# Building a Binder Around a Phenylalanine: The Edits, Step by Step

Let's begin with a phenylalanine. It sits near the start of a helix on our target, and side chains from several parts of the binder gather around it. Close by, the same helix offers two glutamates, so this site has a greasy side and an acidic side.

The target is a Cro/Cl family transcriptional regulator from Microbacterium sp., and the binder is a minibinder of 85 residues. Every structure and every outcome you will hear about was computed, not measured: likely, but untested, predictions from a structural model.

Target sequence: MADVLSVSEARSNLTRLIKELQKEGGEDVIIGSHRTPQAILAPYSSRQGARVVSLRRLRELRGPIERLAWASHLADVRVYGSVARGQEAEGSDVDILVTPTDRATLFDVAQFELDLEAVLGVPVSVASTGALDPARDAGILAEAIAL

Starting design: SELRRKLRELLLKVFRKYFSERFAEKIVRVFERYLETRIEKSRGEDYEYIFRAYLNGKYKYYKLTVTKDGEVRIRRIKEEEVKRR

Predicted complex (target, then binder):
């Protein structure tokens, strides 16, 4: 069992702790008070499933993802592409489809992409239904799966 | 493609003045994806796209023009010009 660091100890050593987390074999840091675990400091990549995100992972994060979409004036979050087909691999983008509301702008889509990349730790490409051509992009619409 | 490169260059020139490099590149890629489908639908006719952005505390309006010959231009326009259309 790893030691439980106080908040003060974690704060005082934060840079060193982050560097140690990046080393091969580095362990998560447990932070808390009175030896009670309250938080974990972990490498960003280990929390995101290290370069691969599955449909199951997206659904576990549905609530946060939908709130980020709402904040960007976007609705109906769906996944398509390799993740929707269960064929995701290291290096794959996560392909997301959204429906813009009347207030949405292309800047909102860009912000949502950045937000999702931060949460998921992998590249994300967001398409809006307003940008699709029903004839050309029928495959995207057919394979898209709601979260 | 040559059109995609021209769009990227012009849009980055505009957006880099207001946003971080990372955000500007992300916005440009979003614009590229959106405009590419619209330009394809115009099928060899001139294409105009008017958009607004909230920059430095106010809305600024821009008109992007792609001619049928593949020339790409972007210029700032006044709000009055948008309403007359």
């Amino acid at each position: 069992m790893a030691d439980v660091l106080s908040v003060s100890e974690a704060r005082s050593n934060l840079t060193r702790l982050i560097k140690e987390l990046q080393k091969e074999g580095g362990e998560d840091v447990i932070i808390g008070s009175h030896r009670t675990p309250q938080a974990i400091l972990a490498p960003y990549s280990s929390r995101q499933g290290a370069r691969v995100v599955s449909l199951r992972r997206l659904r576990e994060l549905r609530g946060p993802i939908e709130r980020l979409a709402w904040a960007s004036h976007l609705a109906d979050v769906r996944v398509y592409g390799s993740v929707a087909r269960g064929q995701e691999a290291e290096g794959s983008d996560v392909d997301i489809l959204v429906t813009p509301t009347d207030r949405a702008t292309l800047f909102d889509v860009a912000q949502f992409e950045l937000d999702l990349e931060a949460v998921l730790g992998v590249p994300v490409s967001v398409a809006s239904t307003g940008a699709l051509d029903p004839a050309r992009d029928a495959g995207i619409l057919a394979e898209a799966i709601a979260l | 493609s040559e059109l995609r490169r021209k769009l990227r260059e012009l849009l980055l020139k505009v957006f880099r003045k207001y946003f971080s490099e990372r955000f500007a590149e992300k916005i440009v890629r979003v614009f590229e994806r959106y405009l590419e489908t619209r330009i394809e639908k115009s099928r060899g006719e001139d294409y105009e796209y008017i958009f607004r952005a909230y920059l430095n505390g106010k809305y600024k309006y821009y008109k992007l023009t792609v001619t049928k010959d593949g020339e790409v231009r972007i210029r700032r326009i006044k709000e009055e010009e948008v309403k007359r259309r």

That phenylalanine is the target's Phe107. In the starting design, the binder's Phe15, Phe19, Ile27, Phe31 and Ala53 all touched it. The binder's helix 2 did most of the work, lying along the target's helix from Leu106 to Glu117. Arg22, Lys26 and Arg33 on that helix faced the target's acids, Glu113 and Glu117.

At each step, the edits were made to the best design so far. Try to guess each outcome from the edit alone.

## Step 1: K26G

The first edit was K26G, on helix 2. Predicted binding affinity following K26G turned out lower, so the starting design remained the best.

The binder's Lys26 had rested on the target's Ala110, Glu113 and Leu114, with salt bridges to Glu113 and Glu117. Glycine has no side chain to do any of this, and the model did not settle on a reliable pose. The likely reason is the loss of a positive charge in front of two acids.

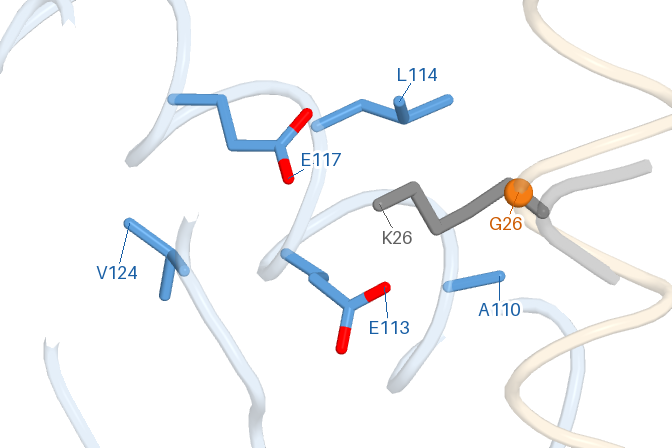
Close-up of K26G, with the old side chain in gray, the new residue in orange and the target's Ala110, Glu113, Leu114, Glu117 and Val124 in blue. These views use one predicted model apiece and draw its polar contacts as dashes; the text goes by what most predictions agree on, which may be fewer bonds.

## Step 2: F31R

Next came F31R, one helical turn or so further along. Incorporating F31R was predicted to reduce affinity, and the edit was not kept.

The binder's Phe31 had lain against the target's Leu106 and Phe107. Arginine is long and charged, and no trustworthy pose emerged for it. Presumably a charged group is a poor replacement for an aromatic ring on such a nonpolar patch.

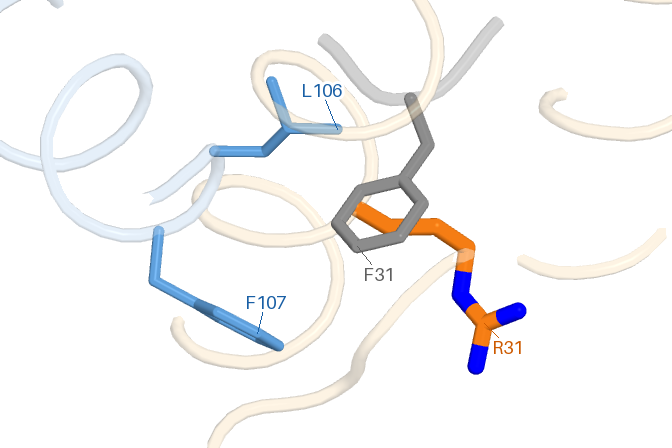
Close-up of F31R, laid onto the earlier design's pose, with the target's Leu106 and Phe107.

## Step 3: F15Y, R33I, E40I

Three edits went in together: F15Y on helix 1, and R33I and E40I on helix 2. The triple variant vs. the best design so far: far weaker, by prediction. The starting design stayed in place.

Before the edits, Phe15 touched the target's Phe107, Arg33 formed a salt bridge with Glu113, and Glu40 only grazed Arg136. The new contacts could not be read with confidence. Isoleucine cannot replace the charge at 33, which may have contributed, but the three edits cannot be separated.

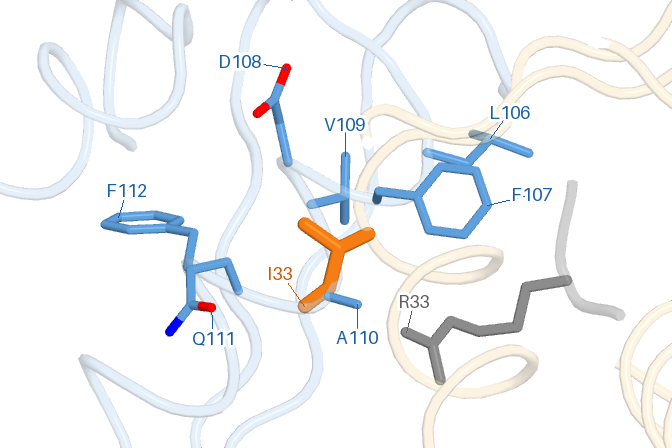
Close-up of R33I, laid onto the earlier design's pose, with target residues Leu106 to Phe112.

## Step 4: K26D, I27V, F31W

This step combined K26D, I27V and F31W, all on helix 2. Upon these edits, the complex with the target was predicted to form far less readily, and none was carried forward.

Lys26 had bridged the target's Glu113 and Glu117, Ile27 had touched Phe107 and Ala110, and Phe31 had covered Leu106 and Phe107. The model gave no dependable pose for the replacements. Aspartate would set a negative charge before two others, a probable source of repulsion, though the share of each edit is unknown.

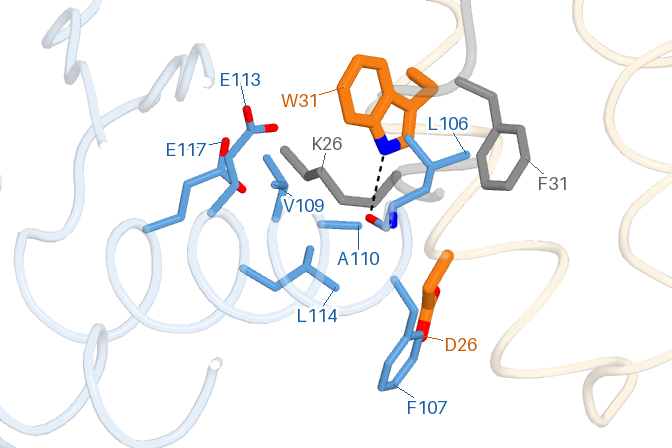
Close-up of K26D and F31W, with the target's Leu106, Phe107, Val109, Ala110, Glu113, Leu114 and Glu117.

## Step 5: F19W, R22F, F31N

Now F19W, in the loop before helix 2, joined R22F and F31N on the helix itself. The F19W, R22F, F31N variant probably binds much less strongly, and the best design so far was unchanged.

Phe19 had touched the target's Phe107. Arg22 had rested on Leu114 and bridged Glu117, and Phe31 had covered Leu106 and Phe107. Once more the variant's pose was uncertain. Two of the edits removed something the site seemed to use, a charge at 22 and a ring at 31, but the blame cannot be divided.

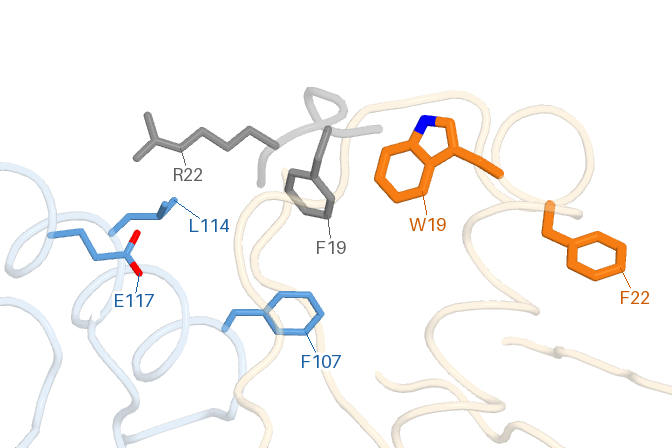
Close-up of F19W and R22F, laid onto the earlier design's pose, with the target's Phe107, Leu114 and Glu117.

## Step 6: R22L, K26N, I27M

Here R22L, K26N and I27M were made side by side on helix 2. Predicted binding affinity following these edits turned out far lower, and the starting design was retained.

Arg22 and Lys26 had both formed salt bridges to the target's Glu117, and Lys26 another to Glu113. Ile27 had touched Phe107 and Ala110. No clear pose replaced that arrangement. Losing two positive charges opposite the acids is a plausible cause, with the effect of methionine left open.

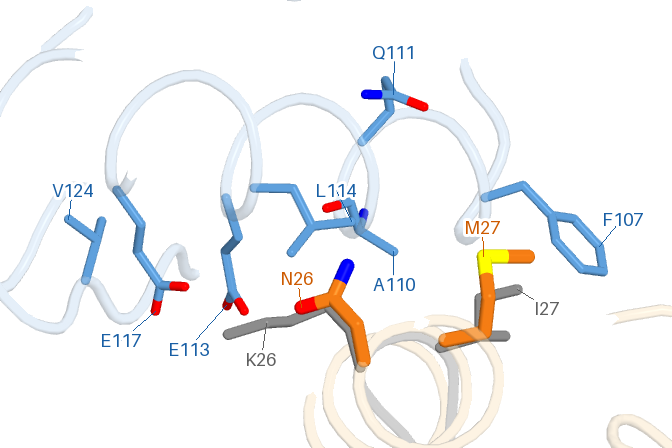
Close-up of K26N and I27M, laid onto the earlier design's pose, with the target's Phe107, Ala110, Gln111, Glu113, Leu114, Glu117 and Val124.

## Step 7: I27T, F31L, Y49S

This set paired I27T and F31L on helix 2 with Y49S on strand 1. Incorporating the three was predicted to reduce affinity sharply, so they were dropped.

All three positions had met the target's greasy side: Ile27 at Phe107 and Ala110, Phe31 at Leu106 and Phe107, and Tyr49 at Leu106. The model could not place the new side chains reliably. Each edit removed bulk or an aromatic ring, so a thinner nonpolar contact is a reasonable, shared explanation.

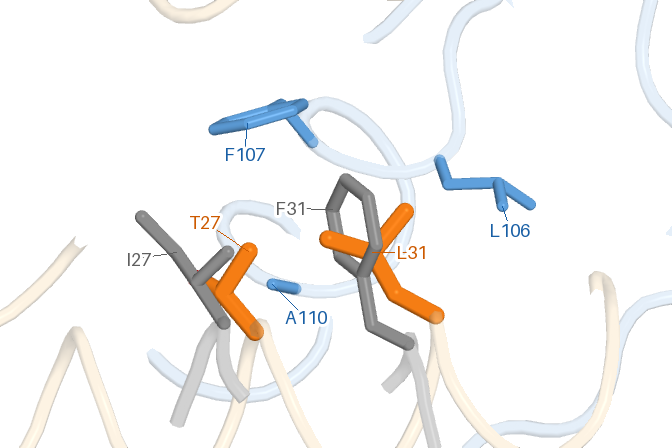
Close-up of I27T and F31L, with the target's Leu106, Phe107 and Ala110.

## Step 8: F19L, E40R, Y49D

The next edits were F19L in the loop, E40R on helix 2 and Y49D on strand 1. This variant vs. the best design so far: far weaker, as predicted by the model. It was set aside.

Phe19 had met the target's Phe107, Tyr49 had met Leu106, and Glu40 had lightly touched Arg136. What the replacements touched remained unclear. A charged aspartate probably suits Leu106 poorly, but the other two edits may also have mattered.

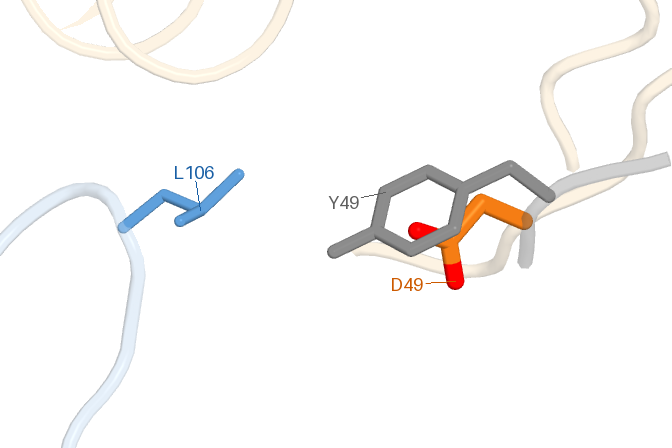
Close-up of Y49D, laid onto the earlier design's pose, with the target's Leu106.

## Step 9: F19Y, F23N

Two edits came next: F19Y in the loop and F23N on helix 2. Upon F19Y and F23N, the complex with the target was predicted to form far more readily. The pair became the best design so far.

Tyr19 kept the contact with the target's Phe107 and added a hydrogen bond to Gln111. Asn23 gave up Ala110 and Gln111 but stayed on Leu114. The whole pose shifted: Ile27 reached Leu114, Leu35 reached Leu106, and Tyr49 hydrogen-bonded to the backbone of Leu106. In exchange, Arg22 left Leu114, Lys26 lost some contact with Glu113, and Val30 left Leu106.

Tyrosine offers a ring for the phenylalanine and a hydroxyl for the glutamine, which may have helped. The two edits were not tested apart.

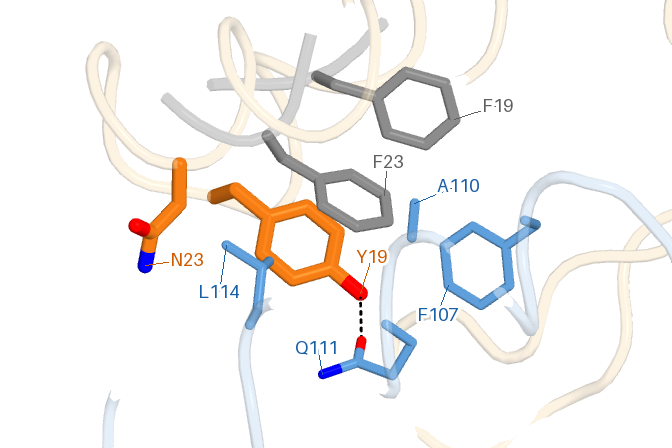
Close-up of F23N and F19Y, with the target's Phe107, Ala110, Gln111 and Leu114.

## Step 10: I27V, V30I, L35Q

Working from that new design, this step made I27V, V30I and L35Q on helix 2. The variant probably binds much less strongly, and the design with Tyr19 and Asn23 was kept.

Ile27 had touched the target's Phe107, Ala110 and Leu114, Val30 had sat on Val109 and Ala110, and Leu35 had covered Leu106. The resulting pose was not dependable. Polar glutamine is a doubtful partner for Leu106, though the small changes at 27 and 30 could also have cost something.

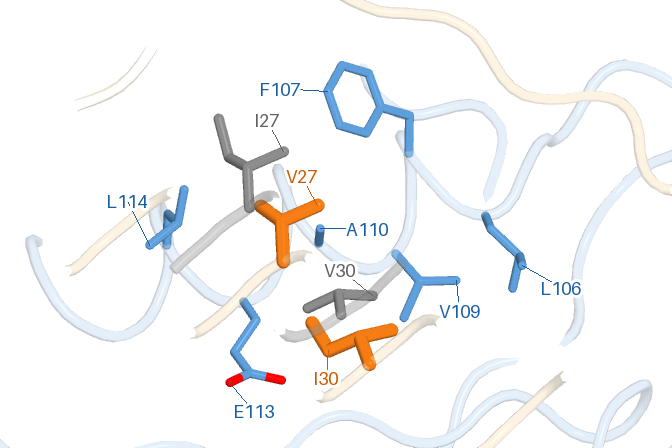
Close-up of V30I and I27V, with the target's Leu106, Phe107, Val109, Ala110, Glu113 and Leu114.

## Step 11: Y34G

A single edit this time: Y34G, in helix 2. Predicted binding affinity following Y34G turned out higher, and the edit was carried forward.

Tyr34 had rested on the target's Leu106 and Ala131, while Gly34 made only slight contact with them. Arg38 now touched Leu106, and Ile27 lost Phe107. These contacts do not really explain a gain. Removing a bulky side chain may have let its neighbors settle better, but that is only a guess.

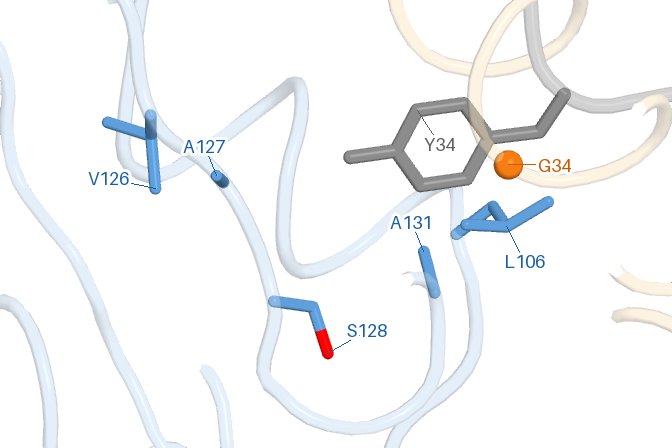
Close-up of Y34G, with the target's Leu106, Val126, Ala127, Ser128 and Ala131.

## Step 12: K26R, T37N, Y49F

Three edits followed: K26R and T37N on helix 2, and Y49F on strand 1. Incorporating them was predicted to reduce affinity greatly, so the best design so far stood.

Arg26 bridged both Glu113 and Glu117 of the target, where Lys26 had bridged only Glu117, but it left Leu114. Asn37 lost Thr37's hydrogen bond to the backbone of Ala131. Phe49 still covered Leu106 without Tyr49's hydrogen bond to its backbone, and Arg38 lost Leu106. The missing hydrogen bonds may be part of the cost, but no single edit can be blamed here.

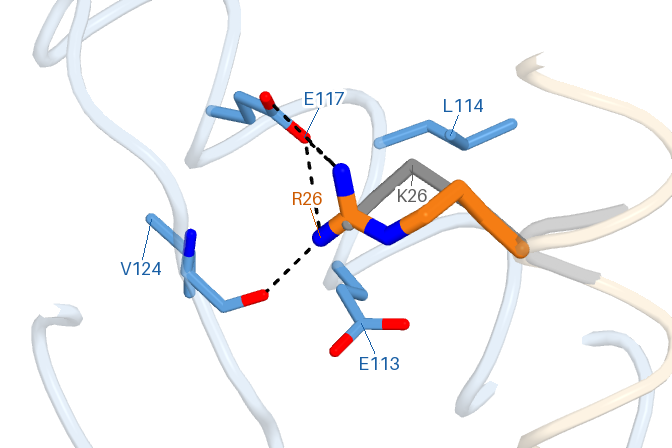
Close-up of K26R, with the target's Glu113, Leu114, Glu117 and Val124.

## Step 13: K26R

Now K26R was made alone. K26R vs. the best design so far: far weaker, by prediction. Lysine stayed at 26.

Lys26 had touched the target's Leu114 and Glu117 and bridged Glu117. Arginine carries the same charge, yet the model found no firm pose for it. Charge alone therefore cannot explain the preference. Arginine's larger head group may fit less well, but the contacts do not settle the matter.

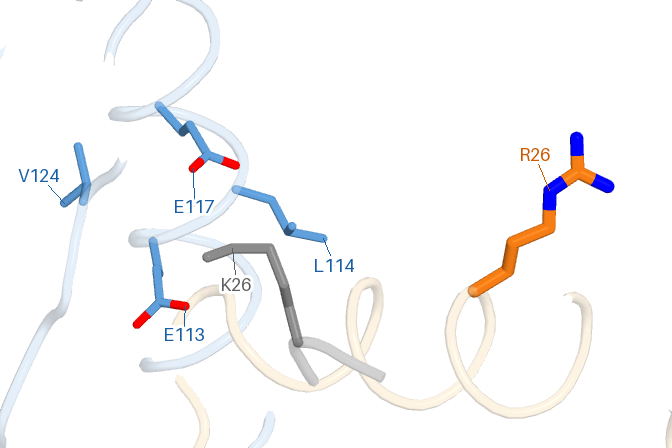
Close-up of K26R on its own, laid onto the earlier design's pose, with the target's Glu113, Leu114, Glu117 and Val124.

## Step 14: I50H, F51Y, L55S

Attention moved to strand 1, with I50H, F51Y and L55S. Upon these edits, the complex was predicted to form far less readily, and the strand kept its original residues.

Ile50 had only brushed the target's Thr105, Phe51 had rested on Thr105, and Leu55 had touched Phe107. The new contacts could not be assigned with confidence. Serine is smaller and more polar than leucine, probably a poorer match for Phe107, but the three edits were never separated.

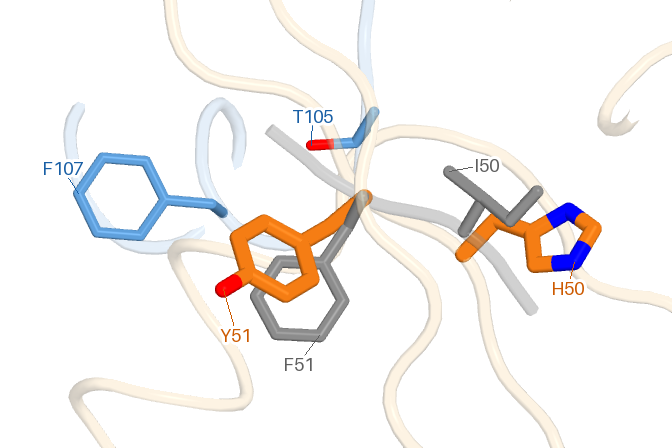
Close-up of F51Y and I50H, laid onto the earlier design's pose, with the target's Thr105 and Phe107.

## Step 15: N23S, E40R, I50V

This step joined N23S and E40R on helix 2 with I50V on strand 1. The variant probably binds about as strongly, and the best design so far was left as it was.

Ser23 still touched the target's Leu114, and Val50, like Ile50, only skimmed Thr105. Glu40 had bridged Arg136 while sitting close to the like charge of Asp133, whereas Arg40 came close to the like charge of Arg136. With an unfavorable neighbor either way, that swap may have changed little.

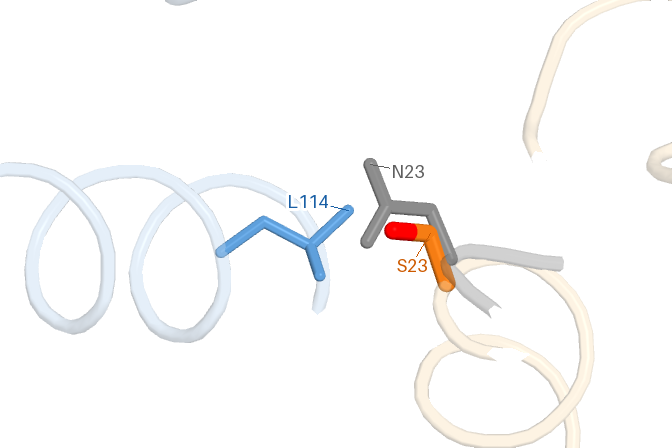
Close-up of N23S, with the target's Leu114.

## Step 16: E36R, T37N, Y59I

E36R and T37N on helix 2 were combined with Y59I on strand 2. Predicted binding affinity following these edits turned out higher, and all three were carried forward.

Arg36 lay against the target's Arg136, despite the like charges, where Glu36 had made no steady contact. Asn37 lost the hydrogen bond to the backbone of Ala131 and only lightly met Ala131, Leu132 and Asp133. Residue 59 had no steady contact before or after. Elsewhere, Lys26 gained a hydrogen bond to the backbone of Val124, and Arg38 lost Leu106.

The local contacts do not clearly explain the gain, and it belongs to the set as a whole.

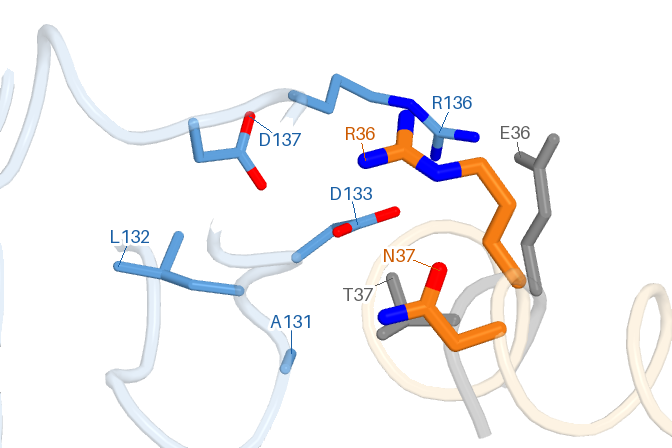
Close-up of T37N and E36R, with the target's Ala131, Leu132, Asp133, Arg136 and Asp137.

## Step 17: K26R, Y49F

The edits here were K26R on helix 2 and Y49F on strand 1. Incorporating both was predicted to reduce affinity sharply, and neither was kept.

Arg26 held its salt bridges to the target's Glu113 and Glu117 and still touched Leu114, but lost the hydrogen bond to the backbone of Val124. Phe49 covered Leu106 without the hydrogen bond to its backbone. Arg52 gained one to His73. The two lost hydrogen bonds offer a likely reason for the drop.

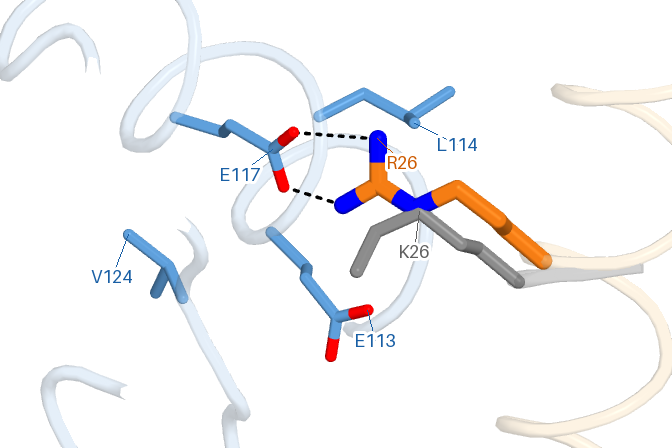
Close-up of K26R from the pair with Y49F, with the target's Glu113, Leu114, Glu117 and Val124.

## The final design

The best design overall was therefore the one from step 16. It carries F19Y, F23N, Y34G, E36R, T37N and Y59I, and it is predicted to bind far more strongly than the start.

Final design: SELRRKLRELLLKVFRKYYSERNAEKIVRVFERGLRNRIEKSRGEDYEYIFRAYLNGKIKYYKLTVTKDGEVRIRRIKEEEVKRR

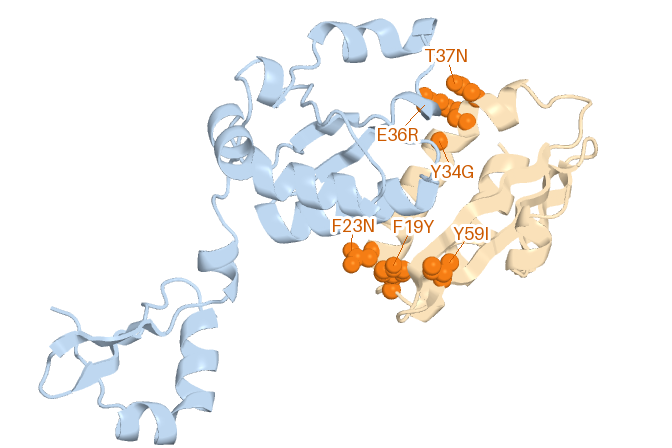
The whole final complex, with the target in pale blue, the binder in pale orange and the side chains that differ from the start as orange spheres.

## What this target wants from a binder

Around the target's Leu106 and Phe107, the predictions favor nonpolar and aromatic side chains. Phe31 is the best supported: arginine alone was worse there, and sets containing tryptophan, asparagine or leucine all fell far behind. Ile27, Leu35 and Leu55 fit the same picture, but were only changed in company. At 19, tyrosine came with the largest gain, while sets with tryptophan or leucine did poorly. At 49, the predictions favor tyrosine, which covers Leu106 and bonds to its backbone, though no edit there was isolated.

Facing Glu113 and Glu117, they favor positive charge, and at 26 specifically lysine. Glycine and arginine each lost ground there on their own. Arg22 and Arg33 probably belong to the same group, with less certainty. Arg52, never edited, forms a salt bridge with the target's Asp108 in the final model.

Some positions are more forgiving. Small polar residues were accepted at 23, and glycine at 34 was favored on its own. The gain with Arg36, Asn37 and Ile59 is shared, and Asn37 also appeared in a set that failed.

What to avoid, then, is a charge against Leu106 or Phe107, the loss of positive charge before the glutamates, and the assumption that arginine can stand in for lysine at 26.